Designing an antibody Fv against glutathione S-transferase

The target is glutathione S-transferase from Actinomycetota: MMQPIFHIATVADWEAAQRSGAYTTSTRGRTLAEEGFIHASRTEQVAPVFERYYRDAGEPLVLLVVDPDRLSAEVRVEPVGADTYPHVYGPIDPAAVVEVHPLDADGRWGQSRDQR

The starting Fv, with heavy (HC) and light (LC) chains each numbered sequentially: VH: DVQLQESGPSLVKPSQTLSLTCSVTGDSIRFKLWSWIRKFPGNRLEYMGYVLWNGSANYNPSLKSRISITRDTSKNQYYLDLNSVTTEDTATYYCANLDNAYWGQGTLVTVSA VL: DIVLTQSPATLSVTPGNSVSLSCRASQSVDKFLHWYQQKSHESPRLLIKFATRLESGIPSRFSGSGSGTDFTLSINSVETEDFGMYFCQQSDQRPYTFGGGTKLEIK

Co-folded model of the target and the binder:
């Protein structure tokens, strides 16, 4: 059983992807085309990714819970610095996103809200 | 409001297994990282390890041969097992989610004959 | 393992005065350094996250600075409720580690 992978998205980018059928933003402000892959995270990597790249976004954010078994794109676990990260080599089909959680200003989710 | 509550024995004999439960209320343990931390006499804190909601765990290498951290998402609980304890394992044990700043109240476990 | 060295081990202060507590990491932890207060018989309480960010509900007399290897927790105008233990903790590399602590006590 493959573990879910996680991606932080702006609400705007997630809503656009639901209309177009393809999510193509990698790290905030960087596209799949520019990077060659969509950067994703394991559970324990979400908080530091939020702090490093998203805290100052100034717009609403969601955490996308992605089922890798539903992706058409290849997922590679690759080194970045001293750690490894899952990288999605292609668009994320919205159907592969099994849960969406709004993030608060500190990148936390699930406390006072039971999101689906 | 989210609460974490440690439960288990307060006295364990040397060579036995220390087993603790953390019960989480007010939030689901899904998709989050859940830790055990202990404070020794003399106020030294040690990060013992974590378990992810999906069962994957990461342990402090100093404990790796003796520690197991597990969870049960249906009960919204996670667990610590520390094998082959000695008097040096006497400490206050905390369950915590550091990302959300959740801490249990702590439970003192004494290891003595 | 990343060793966090806190100094001084004990700091005596008269309420109303300001103090600074030091945490030095054995290698860079970037900004992934957090400060906790622990009073007797209580759980640790997060004060400062990511070196400089004040946790919600913490008085503004607490502040944090630094990055990389050298970090400081500052308490402006210490109050009697501030006495207790202070720990730094890094979350940059596994295993996470805590500093040895600084005891803040009344002079």
């Amino acid at each position: 059983m493959m573990q879910p992978i996680f991606h932080i998205a702006t609400v705007a980018d997630w809503e656009a992807a639901q209309r177009s059928g393809a999510y193509t933003t990698s790290t905030r402000g960087r596209t799949l085309a520019e990077e060659g892959f969509i950067h994703a995270s394991r559970t324990e990597q979400v908080a530091p990714v939020f702090e490093r790249y998203y805290r100052d976004a100034g717009e609403p954010l969601v955490l996308l819970v992605v089922d890798p078994d539903r992706l058409s794109a290849e997922v590679r676990v690759e080194p970045v610095g001293a750690d490894t990260y899952p990288h999605v080599y292609g668009p994320i089909d919205p159907a592969a996103v099994v849960e969406v959680h709004p993030l608060d200003a500190d990148g936390r989710w699930g406390q006072s809200r039971d999101q689906r | 409001d989210v609460q974490l509550q440690e439960s288990g024995p307060s006295l364990v004999k040397p060579s036995q297994t220390l087993s603790l439960t953390c019960s989480v209320t007010g939030d689901s343990i899904r998709f989050k990282l859940w830790s055990w931390i202990r404070k020794f006499p003399g106020n030294r804190l040690e990060y013992m390890g974590y378990v992810l909601w999906n069962g994957s765990a990461n342990y402090n290498p100093s404990l790796k041969s003796r520690i197991s951290i597990t969870r049960d998402t249906s009960k919204n609980q996670y667990y610590l097992d520390l094998n082959s304890v000695t008097t040096e394992d006497t400490a206050t044990y905390y369950c915590a989610n550091l990302d959300n700043a959740y801490w249990g109240q702590g439970t003192l476990v004494t290891v003595s004959a | 393992d990343i060793v966090l060295t806190q100094s001084p081990a004990t700091l005596s202060v008269t309420p109303g005065n300001s103090v600074s507590l030091s945490c030095r990491a054995s290698q860079s932890v970037d900004k992934f350094l957090h400060w906790y207060q622990q009073k007797s018989h209580e759980s640790p309480r997060l004060l400062i996250k990511f070196a400089t960010r004040l946790e919600s509900g913490i008085p503004s007399r607490f502040s944090g600075s630094g990055s990389g290897t050298d970090f400081t927790l500052s308490i402006n105008s210490v109050e009697t409720e501030d006495f207790g233990m202070y720990f730094c903790q890094q979350s940059d590399q596994r295993p996470y580690t805590f500093g040895g602590g600084t005891k803040l006590e009344i002079k």

All structures and binding outcomes here come from computation, not from measurement.

What does HC p.Asp27Tyr + p.Phe31Pro + p.Tyr102Ile + LC p.Arg53Ile do to the starting template?

Prediction: Computed binding goes down sharply. In the template, HC Phe31 rests against target Phe6, Val65 and Glu99, and LC Arg53 forms a salt bridge with target Glu51. The candidate cannot be placed reliably, but losing that ring and that charge is a plausible cause.

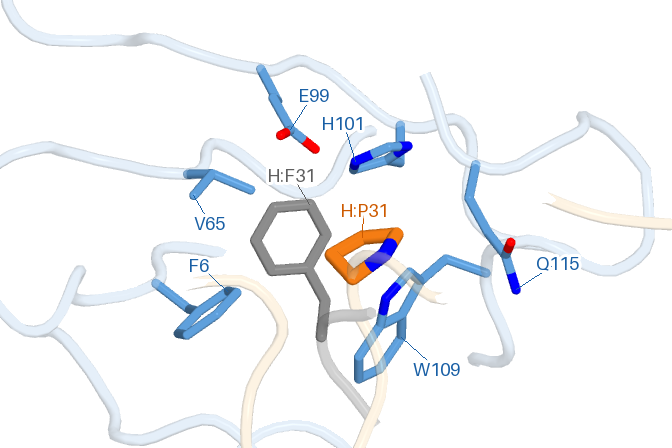
HC p.Phe31Pro, with the old side chain gray, the new one orange, and target residues including Phe6, Val65 and Glu99 blue. Only one of the repeated predictions is pictured each time, with dashes for its possible hydrogen bonds; the description keeps to bonds found in a majority of the models.

How does HC p.Gly26His + p.Asn100Tyr + LC p.Arg94Leu fare?

Prediction: Computed binding is about level, so the template stays. HC Asn100 only grazes target Arg108, whereas tyrosine lies against Arg108 and Trp109 and hydrogen-bonds to the latter's side chain and backbone. The contacts do not explain why no gain follows.

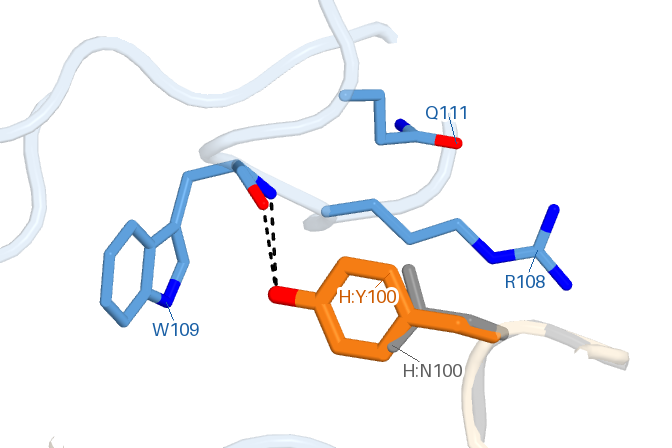
HC p.Asn100Tyr beside target Arg108, Trp109 and Gln111.

What about HC p.Ser28Lys + p.Asn100Tyr + LC p.Asp92Glu?

Prediction: This is expected to help, and becomes the template. HC Tyr100 repeats its contacts, while HC position 28 has no lasting partner. LC Glu92, longer than aspartate, turns a faint touch on target Arg52 into a salt bridge, which may distinguish this candidate from the previous one.

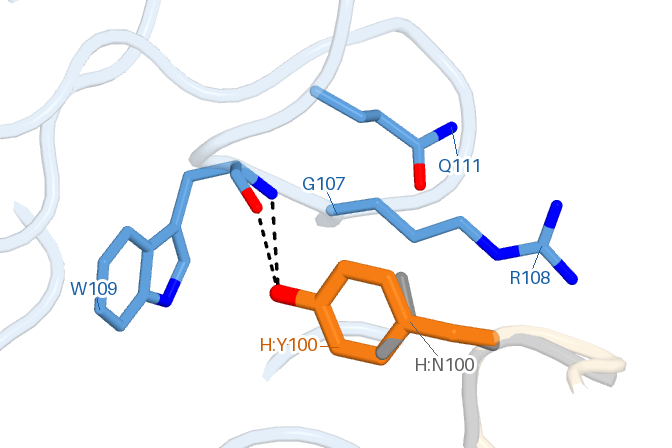
HC p.Asn100Tyr with target Gly107, Arg108, Trp109 and Gln111.

What follows from HC p.Gly26His + p.Trp53Met + LC p.Arg94Leu?

Prediction: The candidate is far less likely to bind, by the model. The template's HC Trp53 sits against target Pro4 and Thr43 and hydrogen-bonds to Thr43. With no dependable structure for the candidate, the loss cannot be traced to one change.

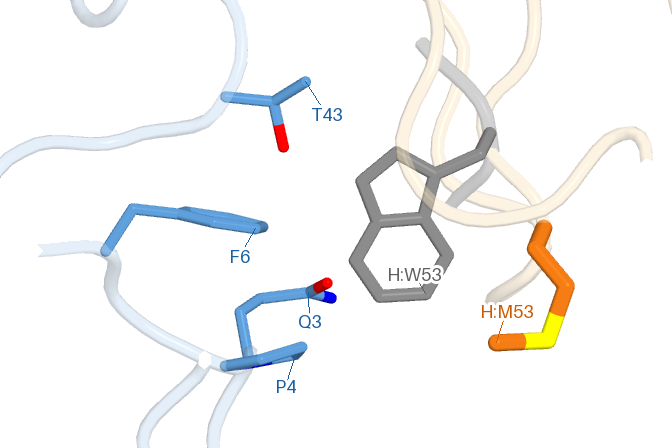
HC p.Trp53Met near target Gln3, Pro4, Phe6 and Thr43.

How does the template respond to HC p.Lys32His + p.Tyr50Asp + p.Asp99Glu + p.Tyr100Phe?

Prediction: These changes are predicted to diminish binding greatly. In the template, HC Lys32 and Tyr100 hydrogen-bond to target Trp109, and the backbone of HC Asp99 to target Arg108. The new arrangement is uncertain, but replacing the lysine and removing the tyrosine hydroxyl may unravel this network.

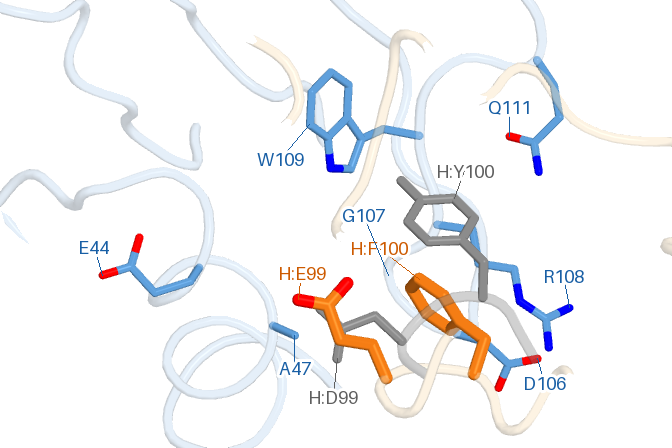
HC p.Asp99Glu + p.Tyr100Phe near target Ala47, Arg108 and Trp109.

What happens with HC p.Leu33Phe + LC p.Asp30Ser + p.Glu55Arg?

Prediction: The set is expected to hurt badly, and no trustworthy pose emerges. LC Glu55 pairs with target Arg108, so an arginine there could turn attraction into repulsion. Phenylalanine may also be too bulky where HC Leu33 meets target Glu44.

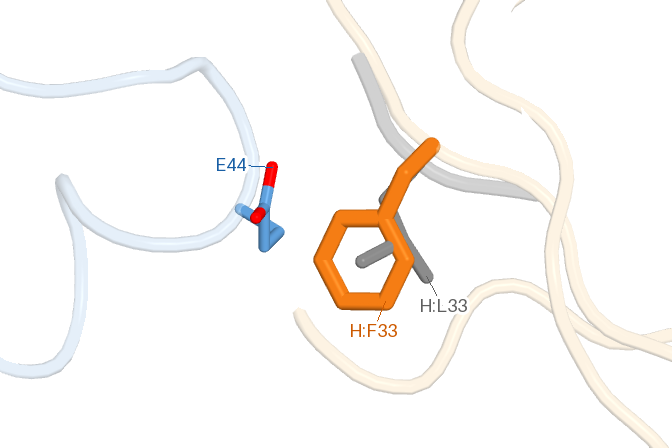
HC p.Leu33Phe beside target Glu44.

And HC p.Arg30Phe + LC p.Lys31Gln + p.Lys49Arg + p.Arg94Leu?

Prediction: Computed binding goes down steeply. The template's salt bridges join HC Arg30 to target Glu99, LC Lys31 to target Glu51, and LC Lys49 to target Asp106. The candidate's pose is unresolved, but neutralizing the first two together may cost too much attraction to these acids.

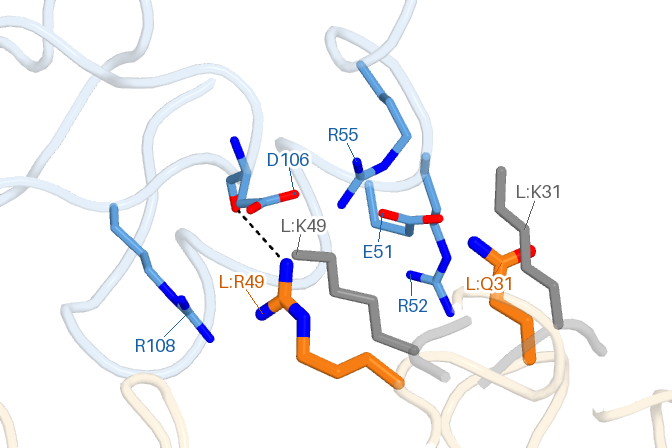
LC p.Lys31Gln + p.Lys49Arg near target Glu51, Asp106 and Arg108.

Where does HC p.Phe31Tyr + p.Leu33Ile + p.Ala101Tyr lead?

Prediction: It is predicted to boost binding, and all three changes carry forward. HC Tyr31 keeps the ring's packing and adds a hydrogen bond to target Glu99, while HC Ile33 still meets target Glu44 and HC Tyr101 only brushes target Arg108. Elsewhere, HC Gly26 gains a backbone hydrogen bond with target Ser112, and bonds around HC Tyr100 rearrange, so the benefit may be partly indirect.

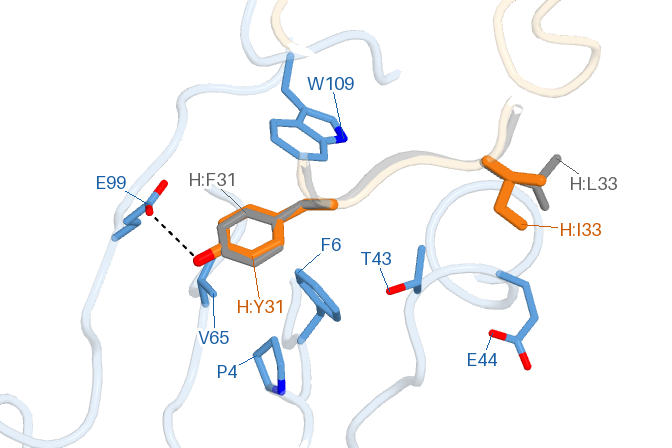
HC p.Phe31Tyr + p.Leu33Ile near target Phe6, Glu44, Val65 and Glu99.

What is the effect of HC p.Trp53Met + p.Asn54Asp?

Prediction: Computed binding goes up, giving a new template. Flexible HC Met53 reaches target Gln3 and Phe6 as well as Pro4 and Thr43. HC Asp54 stays against target Gln3 without asparagine's hydrogen bond, and HC Arg30 loses its salt bridge. Closer packing may outweigh these losses, although methionine's earlier showing suggests that context matters.

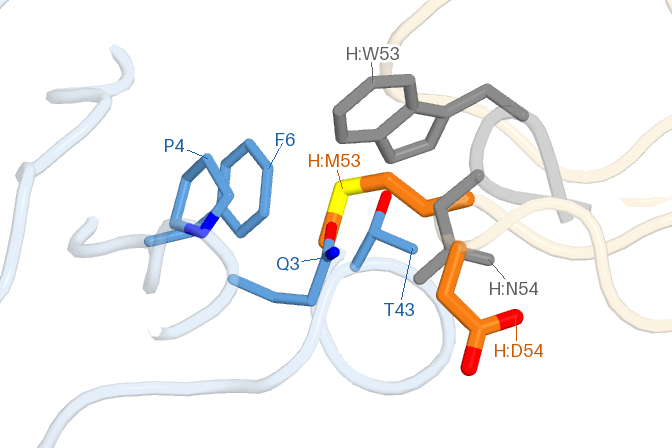
HC p.Trp53Met + p.Asn54Asp with target Gln3, Pro4, Phe6 and Thr43.

How does HC p.Gly26His + p.Tyr31Phe + p.Ile33Leu + LC p.Phe50Tyr compare?

Prediction: By the model, this candidate is more likely to bind, and it becomes the template. HC His26 keeps the backbone bond to target Ser112, HC Leu33 packs as isoleucine does, and LC Tyr50 stays against target Glu51. HC Phe31 gives up the hydrogen bond to target Glu99, which therefore seems dispensable. The contacts leave the gain unexplained.

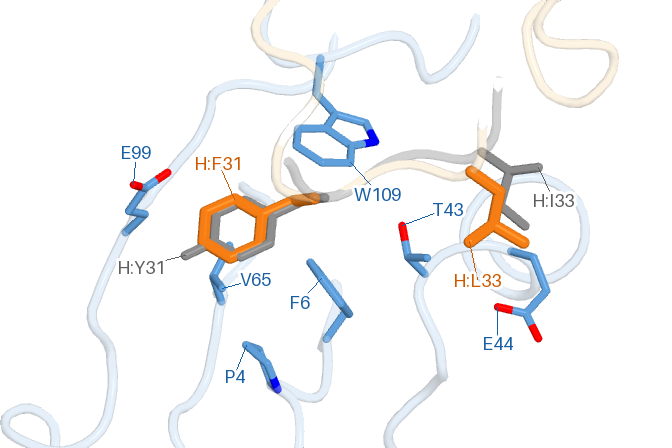
HC p.Tyr31Phe + p.Ile33Leu near target Phe6, Thr43, Glu44 and Glu99.

What comes of HC p.Tyr102Met + LC p.Tyr50Phe + p.Arg94Leu?

Prediction: This is expected to hurt. HC Tyr102 lies against target Arg108, a contact that methionine fails to hold, and HC Leu33 slips from target Thr43. Both LC positions keep their contacts. Aromatic rings suit arginine's flat charged group, so the lost ring may contribute.

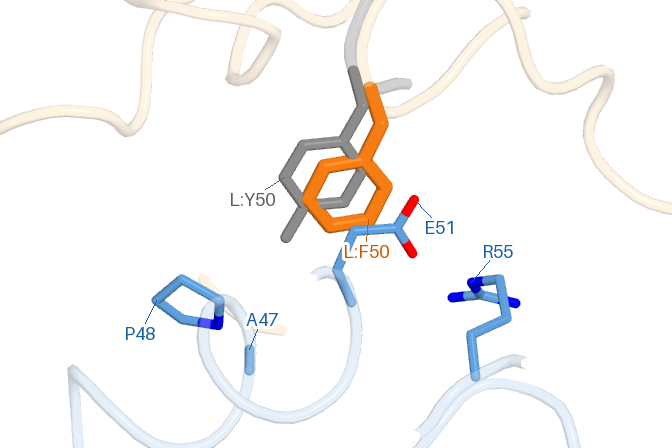
LC p.Tyr50Phe near target Ala47, Pro48, Glu51 and Arg55.

What if the template takes HC p.His26Gly + p.Met53Trp + LC p.Tyr50Phe?

Prediction: Computed binding goes far down. The bond to target Ser112 and the packing on Glu51 survive, but HC Trp53 holds none of methionine's contacts with target Pro4, Phe6 and Thr43. The larger ring may no longer fit this template, and salt bridges regained elsewhere do not compensate.

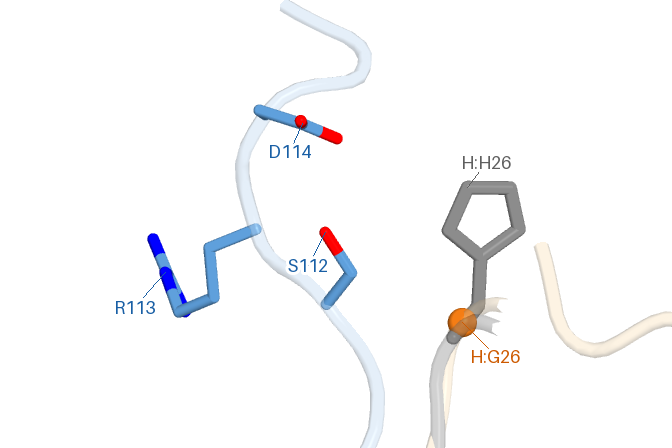
HC p.His26Gly beside target Ser112, Arg113 and Asp114.

How about HC p.Asp27Gly + p.Tyr101His + LC p.Lys31Arg?

Prediction: Expected binding hardly moves, and the template is kept. Where LC Lys31 now only skims target Glu51, arginine forms a salt bridge, hydrogen-bonds to its backbone and leans on target Arg52. The two HC positions have little or no contact either way. Again, added contacts bring no net gain.

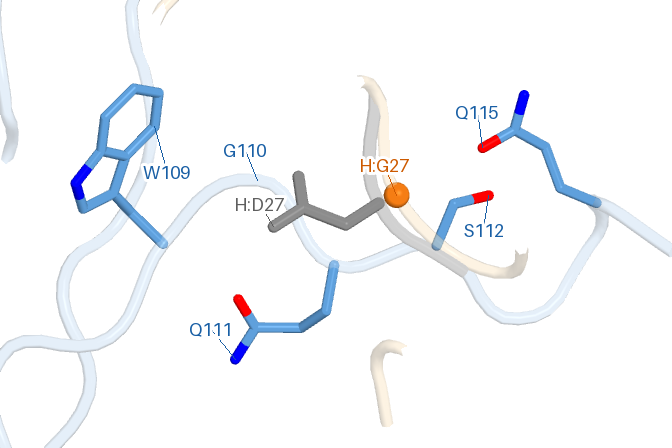
HC p.Asp27Gly near target Trp109, Gly110, Gln111 and Ser112.

What does HC p.Asp54Gly + p.Tyr102Asp + LC p.Asp30Pro + p.Arg53Trp do?

Prediction: It is predicted to diminish binding severely, leaving no reliable pose. It replaces side chains that rest on target Gln3 (HC Asp54) and Arg108 (HC Tyr102), and removes the charge with which LC Arg53 pairs to target Glu51. Any of these could matter, as could proline's stiffening of the loop.

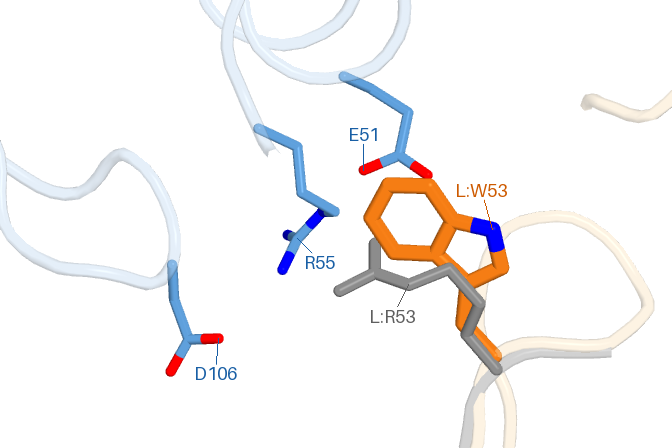
LC p.Arg53Trp, laid onto the template's pose, near target Glu51, Arg55 and Asp106.

What results from HC p.Tyr101Ala + LC p.Tyr50Phe + p.Leu54Arg?

Prediction: The model finds this candidate much less likely to bind. Neither HC Tyr101 nor LC Leu54 holds the target, and LC Phe50 still meets target Glu51. Yet HC His26 loses its bond to target Ser112, and HC Phe31 and Leu33 let go of target Thr43. Despite bonds regained elsewhere, this suggests an unfavorable shift of the loops.

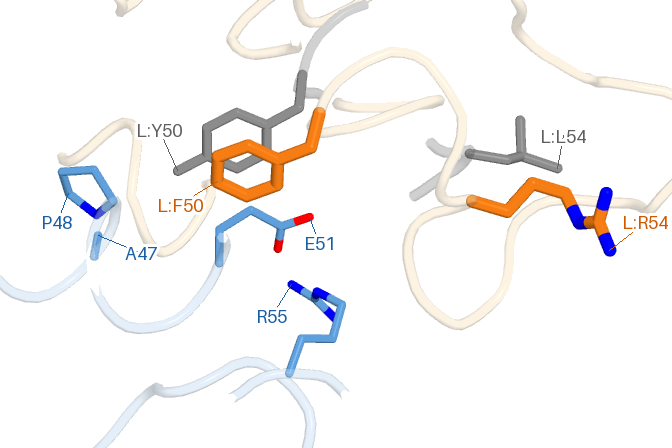
LC p.Tyr50Phe + p.Leu54Arg with target Ala47, Pro48, Glu51 and Arg55.

The best design carries HC p.Gly26His + p.Ser28Lys + p.Trp53Met + p.Asn54Asp + p.Asn100Tyr + p.Ala101Tyr + LC p.Phe50Tyr + p.Asp92Glu. By the model, it is far more likely to bind than the start, and its interface is predicted with confidence.

Its sequence is: VH: DVQLQESGPSLVKPSQTLSLTCSVTHDKIRFKLWSWIRKFPGNRLEYMGYVLMDGSANYNPSLKSRISITRDTSKNQYYLDLNSVTTEDTATYYCANLDYYYWGQGTLVTVSA VL: DIVLTQSPATLSVTPGNSVSLSCRASQSVDKFLHWYQQKSHESPRLLIKYATRLESGIPSRFSGSGSGTDFTLSINSVETEDFGMYFCQQSEQRPYTFGGGTKLEIK

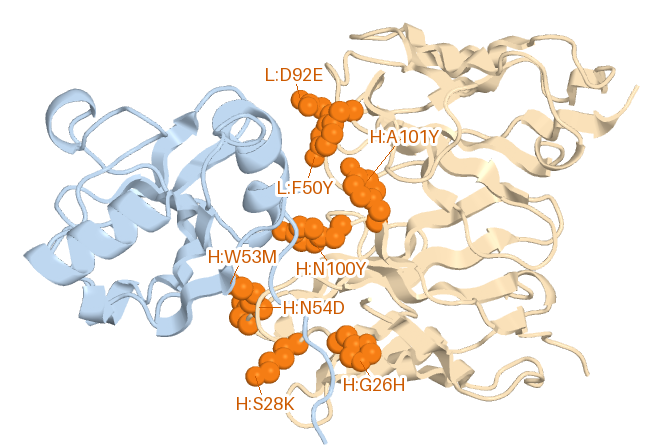
The whole final complex, with the target pale blue, the binder pale orange and side chains that differ from the start as orange spheres.

What, then, does this target want? The predictions favor an aromatic ring at HC 31 against target Pro4, Phe6, Val65, Glu99 and Trp109, with leucine or isoleucine at HC 33 over target Thr43 and Glu44. Nearby, they favor flexible HC Met53 together with Asp54. HC Lys32 and Tyr100 supply hydrogen bonds to target Trp109, the rings of HC Tyr100 and Tyr102 meet target Arg108, and the backbone at HC 26 holds target Ser112. Positive charges at LC 49 and 53 pair with target Asp106 and Glu51, respectively. Tyrosine looks preferable at LC 50, since every candidate restoring phenylalanine fares worse, though always alongside other changes.

The predictions disfavor combinations that strip the contacting rings, remove or reverse the charges in salt bridges, enlarge HC 33, or return tryptophan to HC 53 in the final template. Because every candidate bundles several changes, these preferences for single positions remain inferences.